The starting design is a nanobody (VHH) set against a bacterial PD-(D/E)XK nuclease domain-containing protein. Every structure and outcome here is predicted, and none has been measured.

Target sequence: MDVKAEELTNLGRSDLVIDFDERIYLFEIKVDKSAIDAINQIKEKKYYEKYKGKEIYIIGINIDSEKRNIDDYIIEKI

Starting design: DVQLQASGGGSVQAGGSLRLSCVASQNLSGMAAVGWYRQVPGSQRERVALIIVILIDYAGSVEGRFTISRDNAKNSIYLQMNNLKPEDSAVYYCRASNTRDYWGQGTQVTVSS

Structure prediction before any mutation:
Amino acid sequence: MDVKAEELTNLGRSDLVIDFDERIYLFEIKVDKSAIDAINQIKEKKYYEKYKGKEIYIIGINIDSEKRNIDDYIIEKI
Amino acid sequence: DVQLQASGGGSVQAGGSLRLSCVASQNLSGMAAVGWYRQVPGSQRERVALIIVILIDYAGSVEGRFTISRDNAKNSIYLQMNNLKPEDSAVYYCRASNTRDYWGQGTQVTVSS
Repeated sequence: MDVKAEELTNLGRSDLVIDFDERIYLFEIKVDKSAIDAINQIKEKKYYEKYKGKEIYIIGINIDSEKRNIDDYIIEKI
Repeated sequence: DVQLQASGGGSVQAGGSLRLSCVASQNLSGMAAVGWYRQVPGSQRERVALIIVILIDYAGSVEGRFTISRDNAKNSIYLQMNNLKPEDSAVYYCRASNTRDYWGQGTQVTVSS
């Protein structure tokens, strides 16, 4: 399944959890901010705590609204 | 450790097509993100296409013309480039990421008018 990040933000969605290939991928998406801001929010809110016991990756994404594409991303393992 | 080997570049006339390939030495399936970037001398490296798990992103200038794909069984990342324009001329670099980033050595694409 292919999902464009811009489409998620257009639908008002800034977060997404994907269970894929025995891993949890937890996304936070910012617009015109930074991927590090997204990562920091995930860590501050600890969105991943309910998935304890699984292999968890958190992914912060920033979208550049003028270019309408991903500016940067950061992947961390919890 | 993972090495990425990019290939498939070359010279083509405007309107033509090329398919770039990037072969990982191992374990592409462990990479949450794969992508293609391009760079013209004197400019910053530009994001062309990304797959981040299920998310796909294209630069606006290539949307509708380029298609990124990955084949984990073959440890390969592809970029199908159609309707090429002189502005697409650049060195194209593949990237694969988990908690570390890995970059290919680049492959030159030259589009003549």

Residues are numbered sequentially along each chain, not by an antibody scheme. The nanobody's CDR2 lays a hydrophobic stretch, Ile52 through Leu55, across the target's Val3, Leu8, Ile18, Tyr25, Phe27 and Ile59. Binder residues Ala33, Leu50, Ile52, Arg95 and Ser97 surround target Tyr73. From the framework, Arg47 and Glu63 form salt bridges with target Asp71 and Lys4, respectively. Each mutant is built on and compared with the working design, the best so far. Swaps always refer to the binder.

## Mutant 1: Leu50Met

Leu50Met, in CDR2, scores below the starting design. Leucine rests against target Tyr73, but the methionine mutant cannot be placed reliably, so there are no new contacts to compare. A compact, branched side chain may suit this spot better than a long, flexible one.

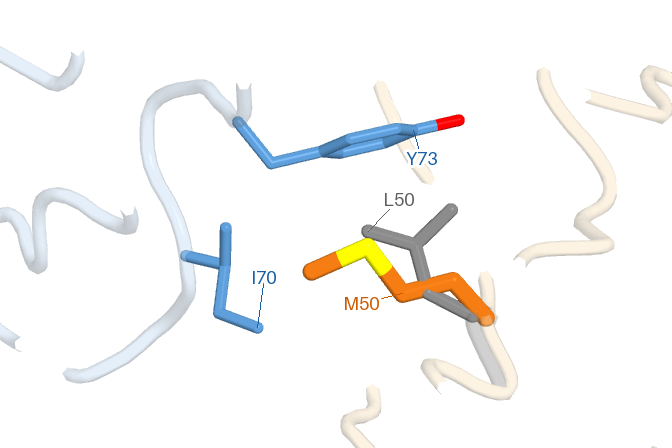
Leu50Met overlaid on the earlier pose, with the old side chain gray, the new one orange, and target Ile70 and Tyr73 blue. In every panel, a dashed line is a polar contact in that particular model; the text goes by what most predictions agree on, which may be fewer bonds.

## Mutant 2: Thr99Ile

Thr99Ile, in CDR3, comes out about level with the working design and is not kept. Threonine touches target Glu76, and isoleucine also reaches the target's Tyr57 and Lys77. Touching more of the target does not necessarily improve a design.

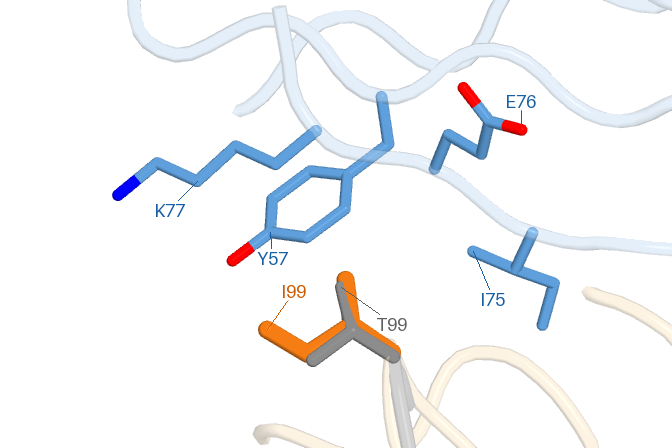
Thr99Ile beside target Tyr57, Ile75, Glu76 and Lys77.

## Mutant 3: Gly30Asp, Asp57Trp, Thr99Ser

The calculation favors Gly30Asp, Asp57Trp and Thr99Ser together, and all three enter the working design. In CDR1, Asp30 forms a salt bridge with target Arg23, which glycine only grazed. In CDR2, Trp57 trades a hydrogen bond to the backbone of target Ile70 for one to target Asn69, and its broad ring also reaches target Ala5. Binder Ser99 hydrogen-bonds to the backbone of target Lys77. Any of these could offset the backbone bond lost between binder Ile54 and target Val3, and this mutant cannot separate them.

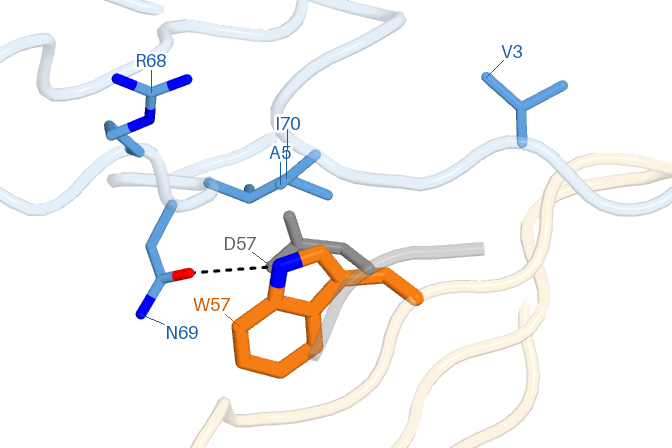
Asp57Trp with target Ala5, Asn69 and Ile70.

## Mutant 4: Ala32Arg

Ala32Arg, in CDR1, is strongly disfavored. Alanine sits against target Tyr25 and Ile75. Arginine adds a hydrogen bond to that tyrosine and reaches target Tyr57, but it brings a positive charge close to target Arg23, which loses its bonds to binder Ser29 and Asp30. Repulsion probably outweighs the added contacts.

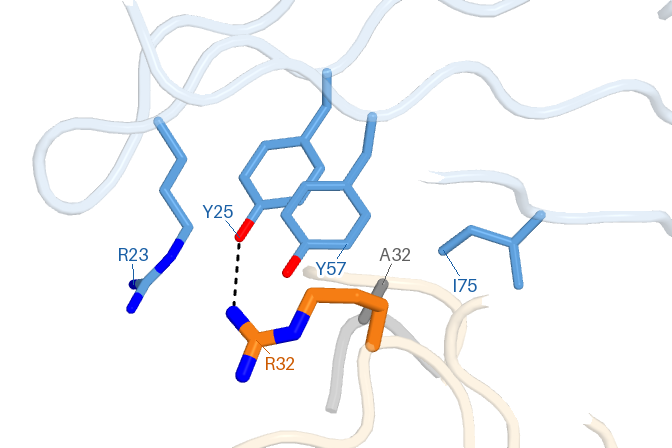
Ala32Arg among target Arg23, Tyr25, Tyr57 and Ile75.

## Mutant 5: Leu55Ile, Ile56Thr, Trp57Asp

With Leu55Ile, Ile56Thr and Trp57Asp in CDR2, the mutant scores below the working design. Binder Ile55 shifts from target Val3 toward Ala5 and Leu8, and binder Thr56 pairs with the backbone of target Val3 and Ala5. Binder Asp57 keeps the tryptophan's neighbors but offers them much less nonpolar surface. That is a plausible cost, though the swaps are not separated here.

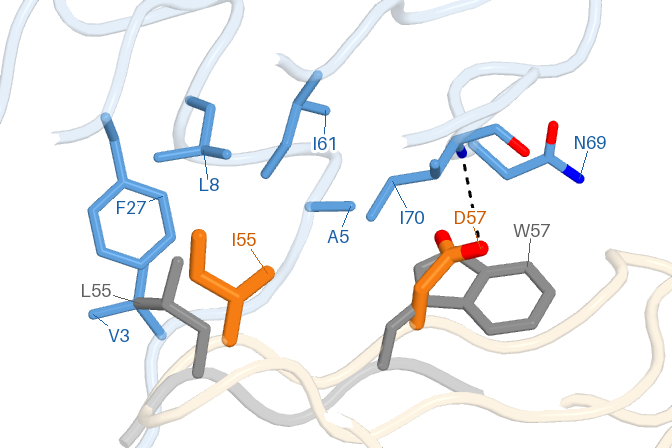
Trp57Asp and Leu55Ile with target Ala5, Leu8, Phe27, Asn69 and Ile70.

## Mutant 6: Val53Gly, Leu55Gly, Ser99Val

Val53Gly, Leu55Gly and Ser99Val are disfavored as a set. Between them, binder Val53 and Leu55 cover the target's Val3, Ile18, Tyr25 and Phe27, whereas the glycines hardly reach the surface. Removing these side chains probably uncovers the hydrophobic patch and loosens CDR2. The contacts of binder Val99 with target Tyr57, Glu76 and Lys77 do not make up the difference.

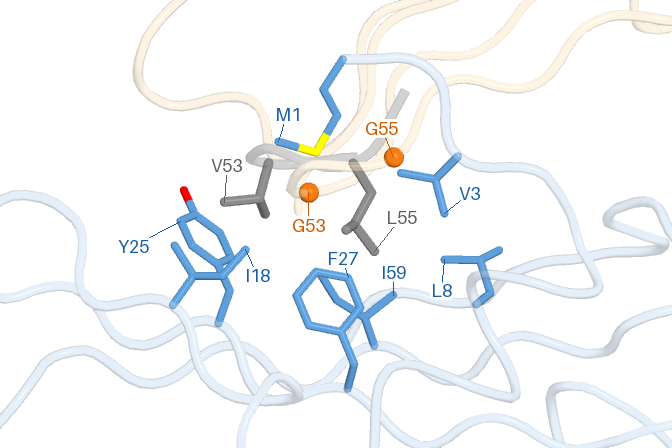
Val53Gly and Leu55Gly over target Val3, Ile18, Tyr25 and Phe27.

## Mutant 7: Ser29Leu, Val53Ile, Ser97Leu

Combining Ser29Leu, Val53Ile and Ser97Leu, one in each CDR, gives a mutant that scores far below the working design. Binder Ser29 had a backbone hydrogen bond with target Arg23, binder Ser97 bonded to target Tyr73, and binder Val53 lay on the hydrophobic patch. No dependable pose emerges, so crowding and the loss of a polar partner for the tyrosine are only possible explanations.

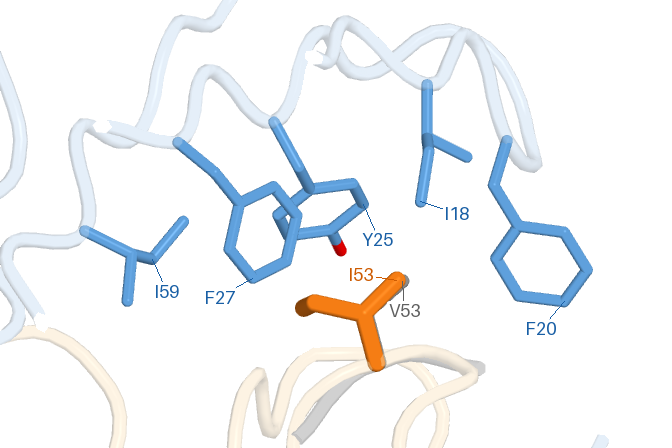
Val53Ile with target Ile18, Tyr25 and Phe27.

## Mutant 8: Ile52Tyr, Ser97Thr, Asn98Leu

The calculation strongly disfavors Ile52Tyr in CDR2 with Ser97Thr and Asn98Leu in CDR3. In the working design, Ile52 nestles among target Phe27, Ile59, Ile61 and Tyr73, where a larger ring with a polar tip may not fit. The mutant's placement is too uncertain to confirm this, and the CDR3 swaps could contribute, especially as binder Ser97 bonds to target Tyr73.

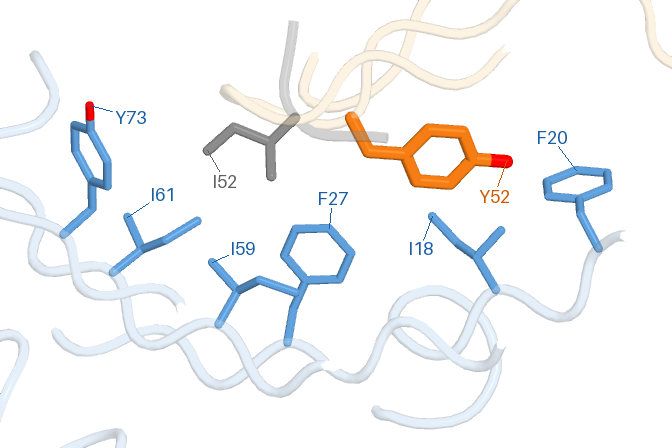
Ile52Tyr among target Phe27, Ile59, Ile61 and Tyr73.

## Mutant 9: Ser29Asn, Leu50Phe, Arg95Asn

Ser29Asn, Leu50Phe and Arg95Asn together score far below the working design. Binder Asn29 preserves the backbone bond with target Arg23, and binder Phe50 lies against target Ile70 and Tyr73. In CDR3, however, the short Asn95 scarcely reaches that tyrosine, which loses its hydrogen bonds from binder positions 95 and 97. Those losses, the bulkier ring at position 50, or both may be responsible.

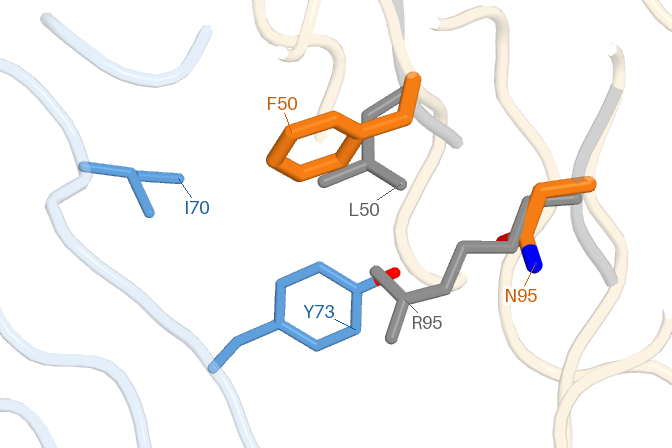
Leu50Phe and Arg95Asn beside target Ile70 and Tyr73.

## Mutant 10: Asn98Tyr

Asn98Tyr, in CDR3, is disfavored by the calculation. Asparagine only brushes target Tyr57 and Ile75, while the new ring settles against the former and binder Leu55 gains contact with target Leu8. The contacts do not explain the decline.

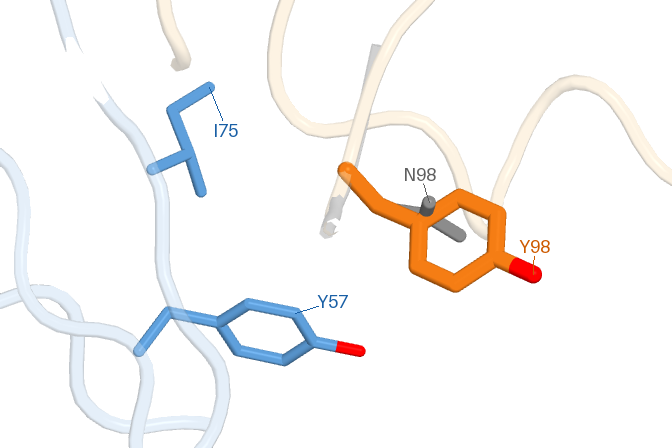
Asn98Tyr near target Tyr57 and Ile75.

## Mutant 11: Ile56His

Ile56His, in CDR2, makes essentially no difference, and the working design stays as it is. Isoleucine leans on target Asp2. Histidine keeps that contact, touches target Met1 and pairs with the backbone of target Met1 and Val3. Such bonds need no particular side chain, which may help explain the tolerance.

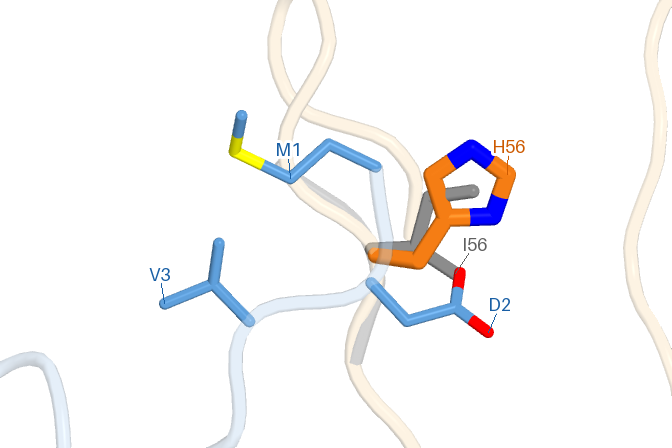
Ile56His alongside target Met1, Asp2 and Val3.

## Mutant 12: Trp57Leu

On its own, Trp57Leu scores far below the working design. Tryptophan spans target Ala5, Asn69 and Ile70 and hydrogen-bonds to the asparagine. The leucine mutant yields no trustworthy pose, but the result suggests that being hydrophobic is not enough at this CDR2 position. The ring's breadth or its ability to hydrogen-bond may matter.

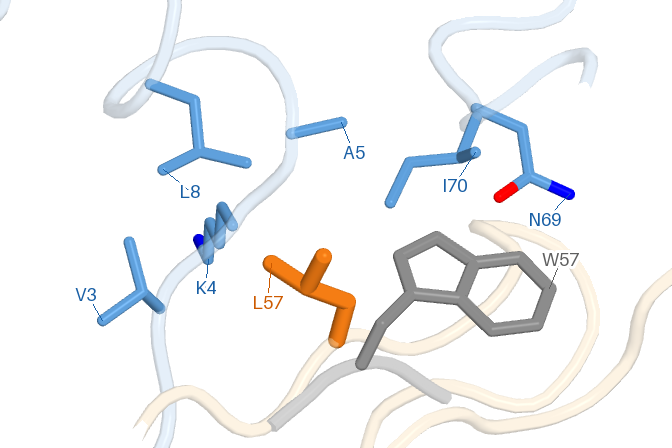
Trp57Leu with target Ala5, Leu8, Asn69 and Ile70.

## Mutant 13: Ile54Leu, Ile56Thr, Ser97Asn

The mutant carrying Ile54Leu, Ile56Thr and Ser97Asn scores above the working design and replaces it. Binder Leu54 meets target Phe20 instead of Ile18, and binder Thr56 retains contact with target Asp2. Binder Asn97 keeps the hydrogen bond to target Tyr73 and also rests against it, perhaps because the amide reaches farther than a hydroxyl. Meanwhile, binder Trp57 exchanges packing with target Asn69 for target Leu8, and binder Tyr58 gains a backbone hydrogen bond with that asparagine. No single swap can take the credit.

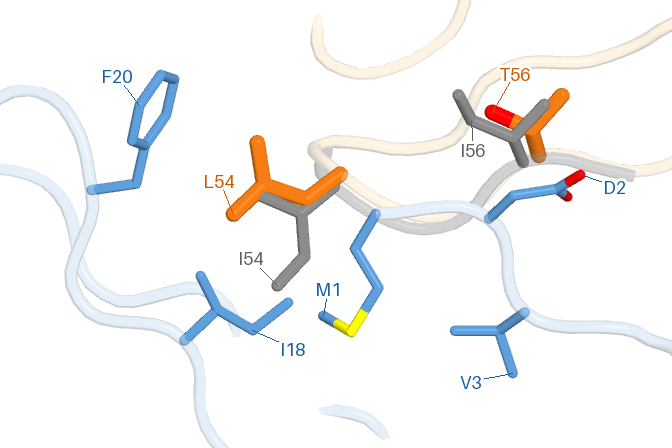
Ile54Leu and Ile56Thr with target Asp2, Val3, Ile18 and Phe20.

## Mutant 14: Ser29Tyr, Asp30Tyr, Ser99Asp

Taken together, Ser29Tyr, Asp30Tyr and Ser99Asp are disfavored. Binder Tyr29 gains a hydrogen bond to target Asp21, but binder Tyr30 gives up the salt bridge with target Arg23. Binder Asp99 touches target Lys77 without the serine's bond to its backbone. The lost polar pairings may be worth more than the new aromatic contacts.

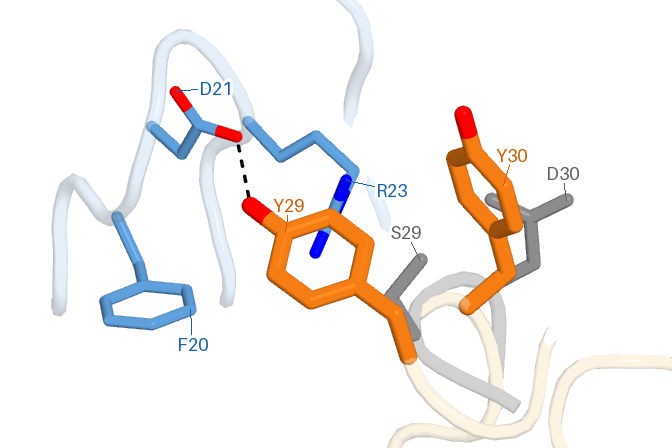
Ser29Tyr and Asp30Tyr near target Phe20, Asp21 and Arg23.

## Mutant 15: Ala32Pro

Ala32Pro, in CDR1, is favored by the calculation and joins the working design. Proline keeps alanine's contacts with target Tyr25 and Ile75 and adds target Tyr57. Arginine reached the same residues, but proline does so compactly and without a charge near target Arg23, which probably explains the difference. Its ring may also steady the loop. The gain comes even though binder Glu63 loses its salt bridge with target Lys4.

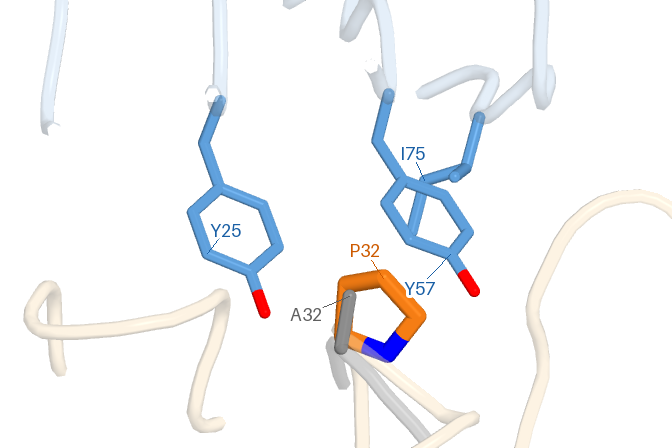
Ala32Pro against target Tyr25, Tyr57 and Ile75.

## Mutant 16: Leu50Tyr

With Leu50Tyr, the mutant scores far below the working design. Both side chains contact target Ile70 and Tyr73, but their surroundings change. Binder Ile52 loses touch with target Ile59 and Ile61, and binder Arg47 loses its bond to the backbone of target Ile70 while gaining a salt bridge with target Asp72. The same arginine shift accompanied phenylalanine at position 50, suggesting that an aromatic ring here displaces its neighbors.

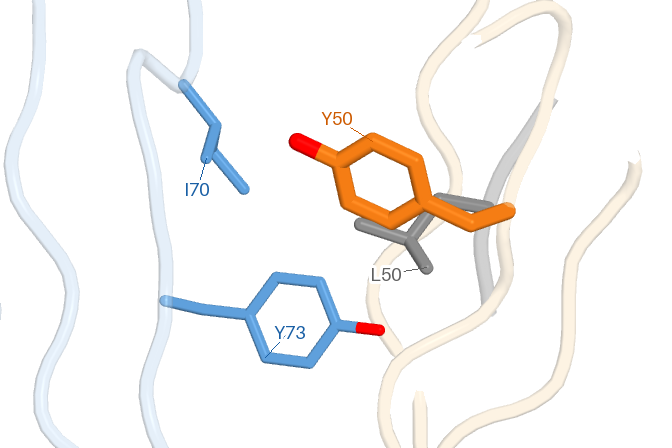
Leu50Tyr beside target Ile70 and Tyr73.

## Mutant 17: Leu54Ile, Leu55Ile, Trp57Glu

Leu54Ile, Leu55Ile and Trp57Glu are strongly disfavored in combination. In the current working design, Leu54 lies against target Met1 and Ile18, and isoleucine keeps both. Binder Ile55 again shifts toward target Ala5 and Leu8. Binder Glu57 bonds to the backbone of target Ile70 but lacks the tryptophan's contact with target Leu8. Binder Leu50 and Ile52 also lose some packing, so the cost may be spread across CDR2.

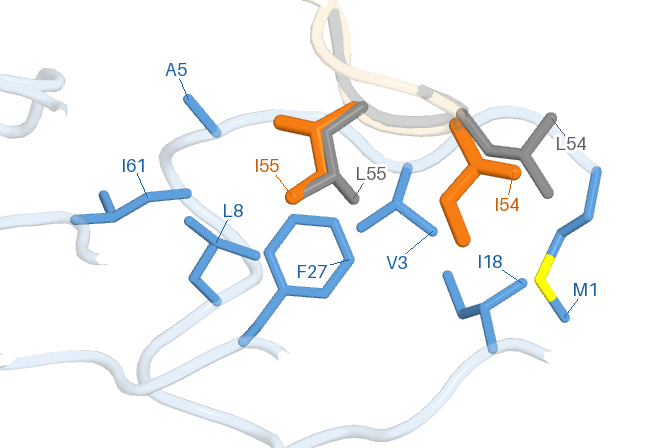
Leu54Ile and Leu55Ile with target Met1, Val3, Ala5, Leu8, Ile18 and Phe27.

## Mutant 18: Trp57Asp

Trp57Asp, which restores the starting residue, scores below the working design. Aspartate regains its hydrogen bond to the backbone of target Ile70 but leaves target Ala5 and Leu8, and binder Arg47 loses its bond to the backbone of target Asp71. This lone swap shows that the calculation prefers tryptophan here, probably for its cover of the nonpolar helix residues.

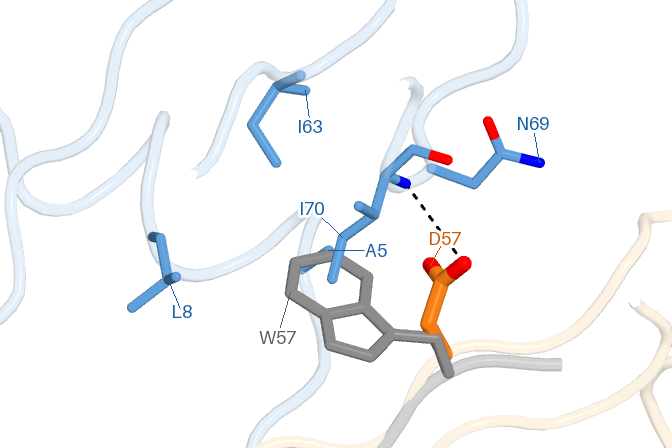
Trp57Asp with target Ala5, Leu8, Asn69 and Ile70.

## What this target wants

The best design overall is mutant 15, which scores far above the start and has a confidently predicted interface. It carries Gly30Asp, Ala32Pro, Ile54Leu, Ile56Thr, Asp57Trp, Ser97Asn and Thr99Ser.

Final design: DVQLQASGGGSVQAGGSLRLSCVASQNLSDMPAVGWYRQVPGSQRERVALIIVLLTWYAGSVEGRFTISRDNAKNSIYLQMNNLKPEDSAVYYCRANNSRDYWGQGTQVTVSS

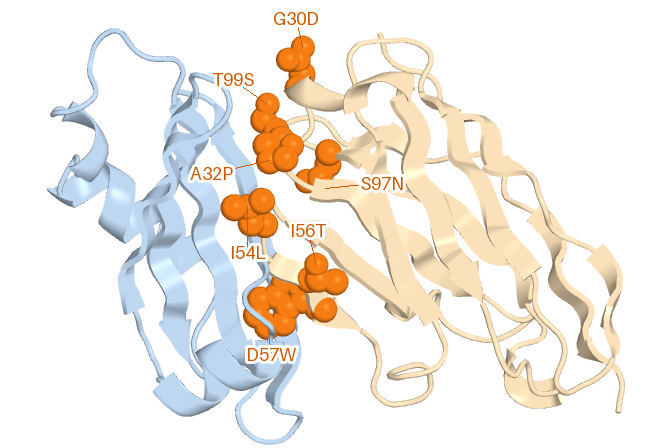
The final complex, with the target pale blue, the binder pale orange and the side chains that differ from the start as orange spheres.

The predictions favor a closely fitted hydrophobic CDR2. Binder Leu50, Ile52, Val53, Leu54 and Leu55 supply aliphatic side chains for the target surface running from Val3 and Ile18 across Phe27 to Ile70 and Tyr73. Beside them, binder position 57 does better with tryptophan than with leucine or aspartate.

Around this core, the favored designs give target Tyr73 hydrogen-bonding partners in binder Arg95 and Asn97, while binder Arg47 holds the target backbone at Ile70 and Asp71. In CDR1, they place a compact, uncharged proline at position 32 and an acidic Asp30 opposite target Arg23. Support for the side chains at binder positions 30, 52 to 55, 95 and 97 comes only from combined swaps, so it is less direct, and Arg47 was never varied.

The predictions argue against aromatic rings or methionine at binder position 50, tyrosine at 98, glycines in the hydrophobic stretch, and positive charge near target Arg23. Binder positions 56 and 99 appear more tolerant, but the single swaps that add contacts there bring no predicted gain.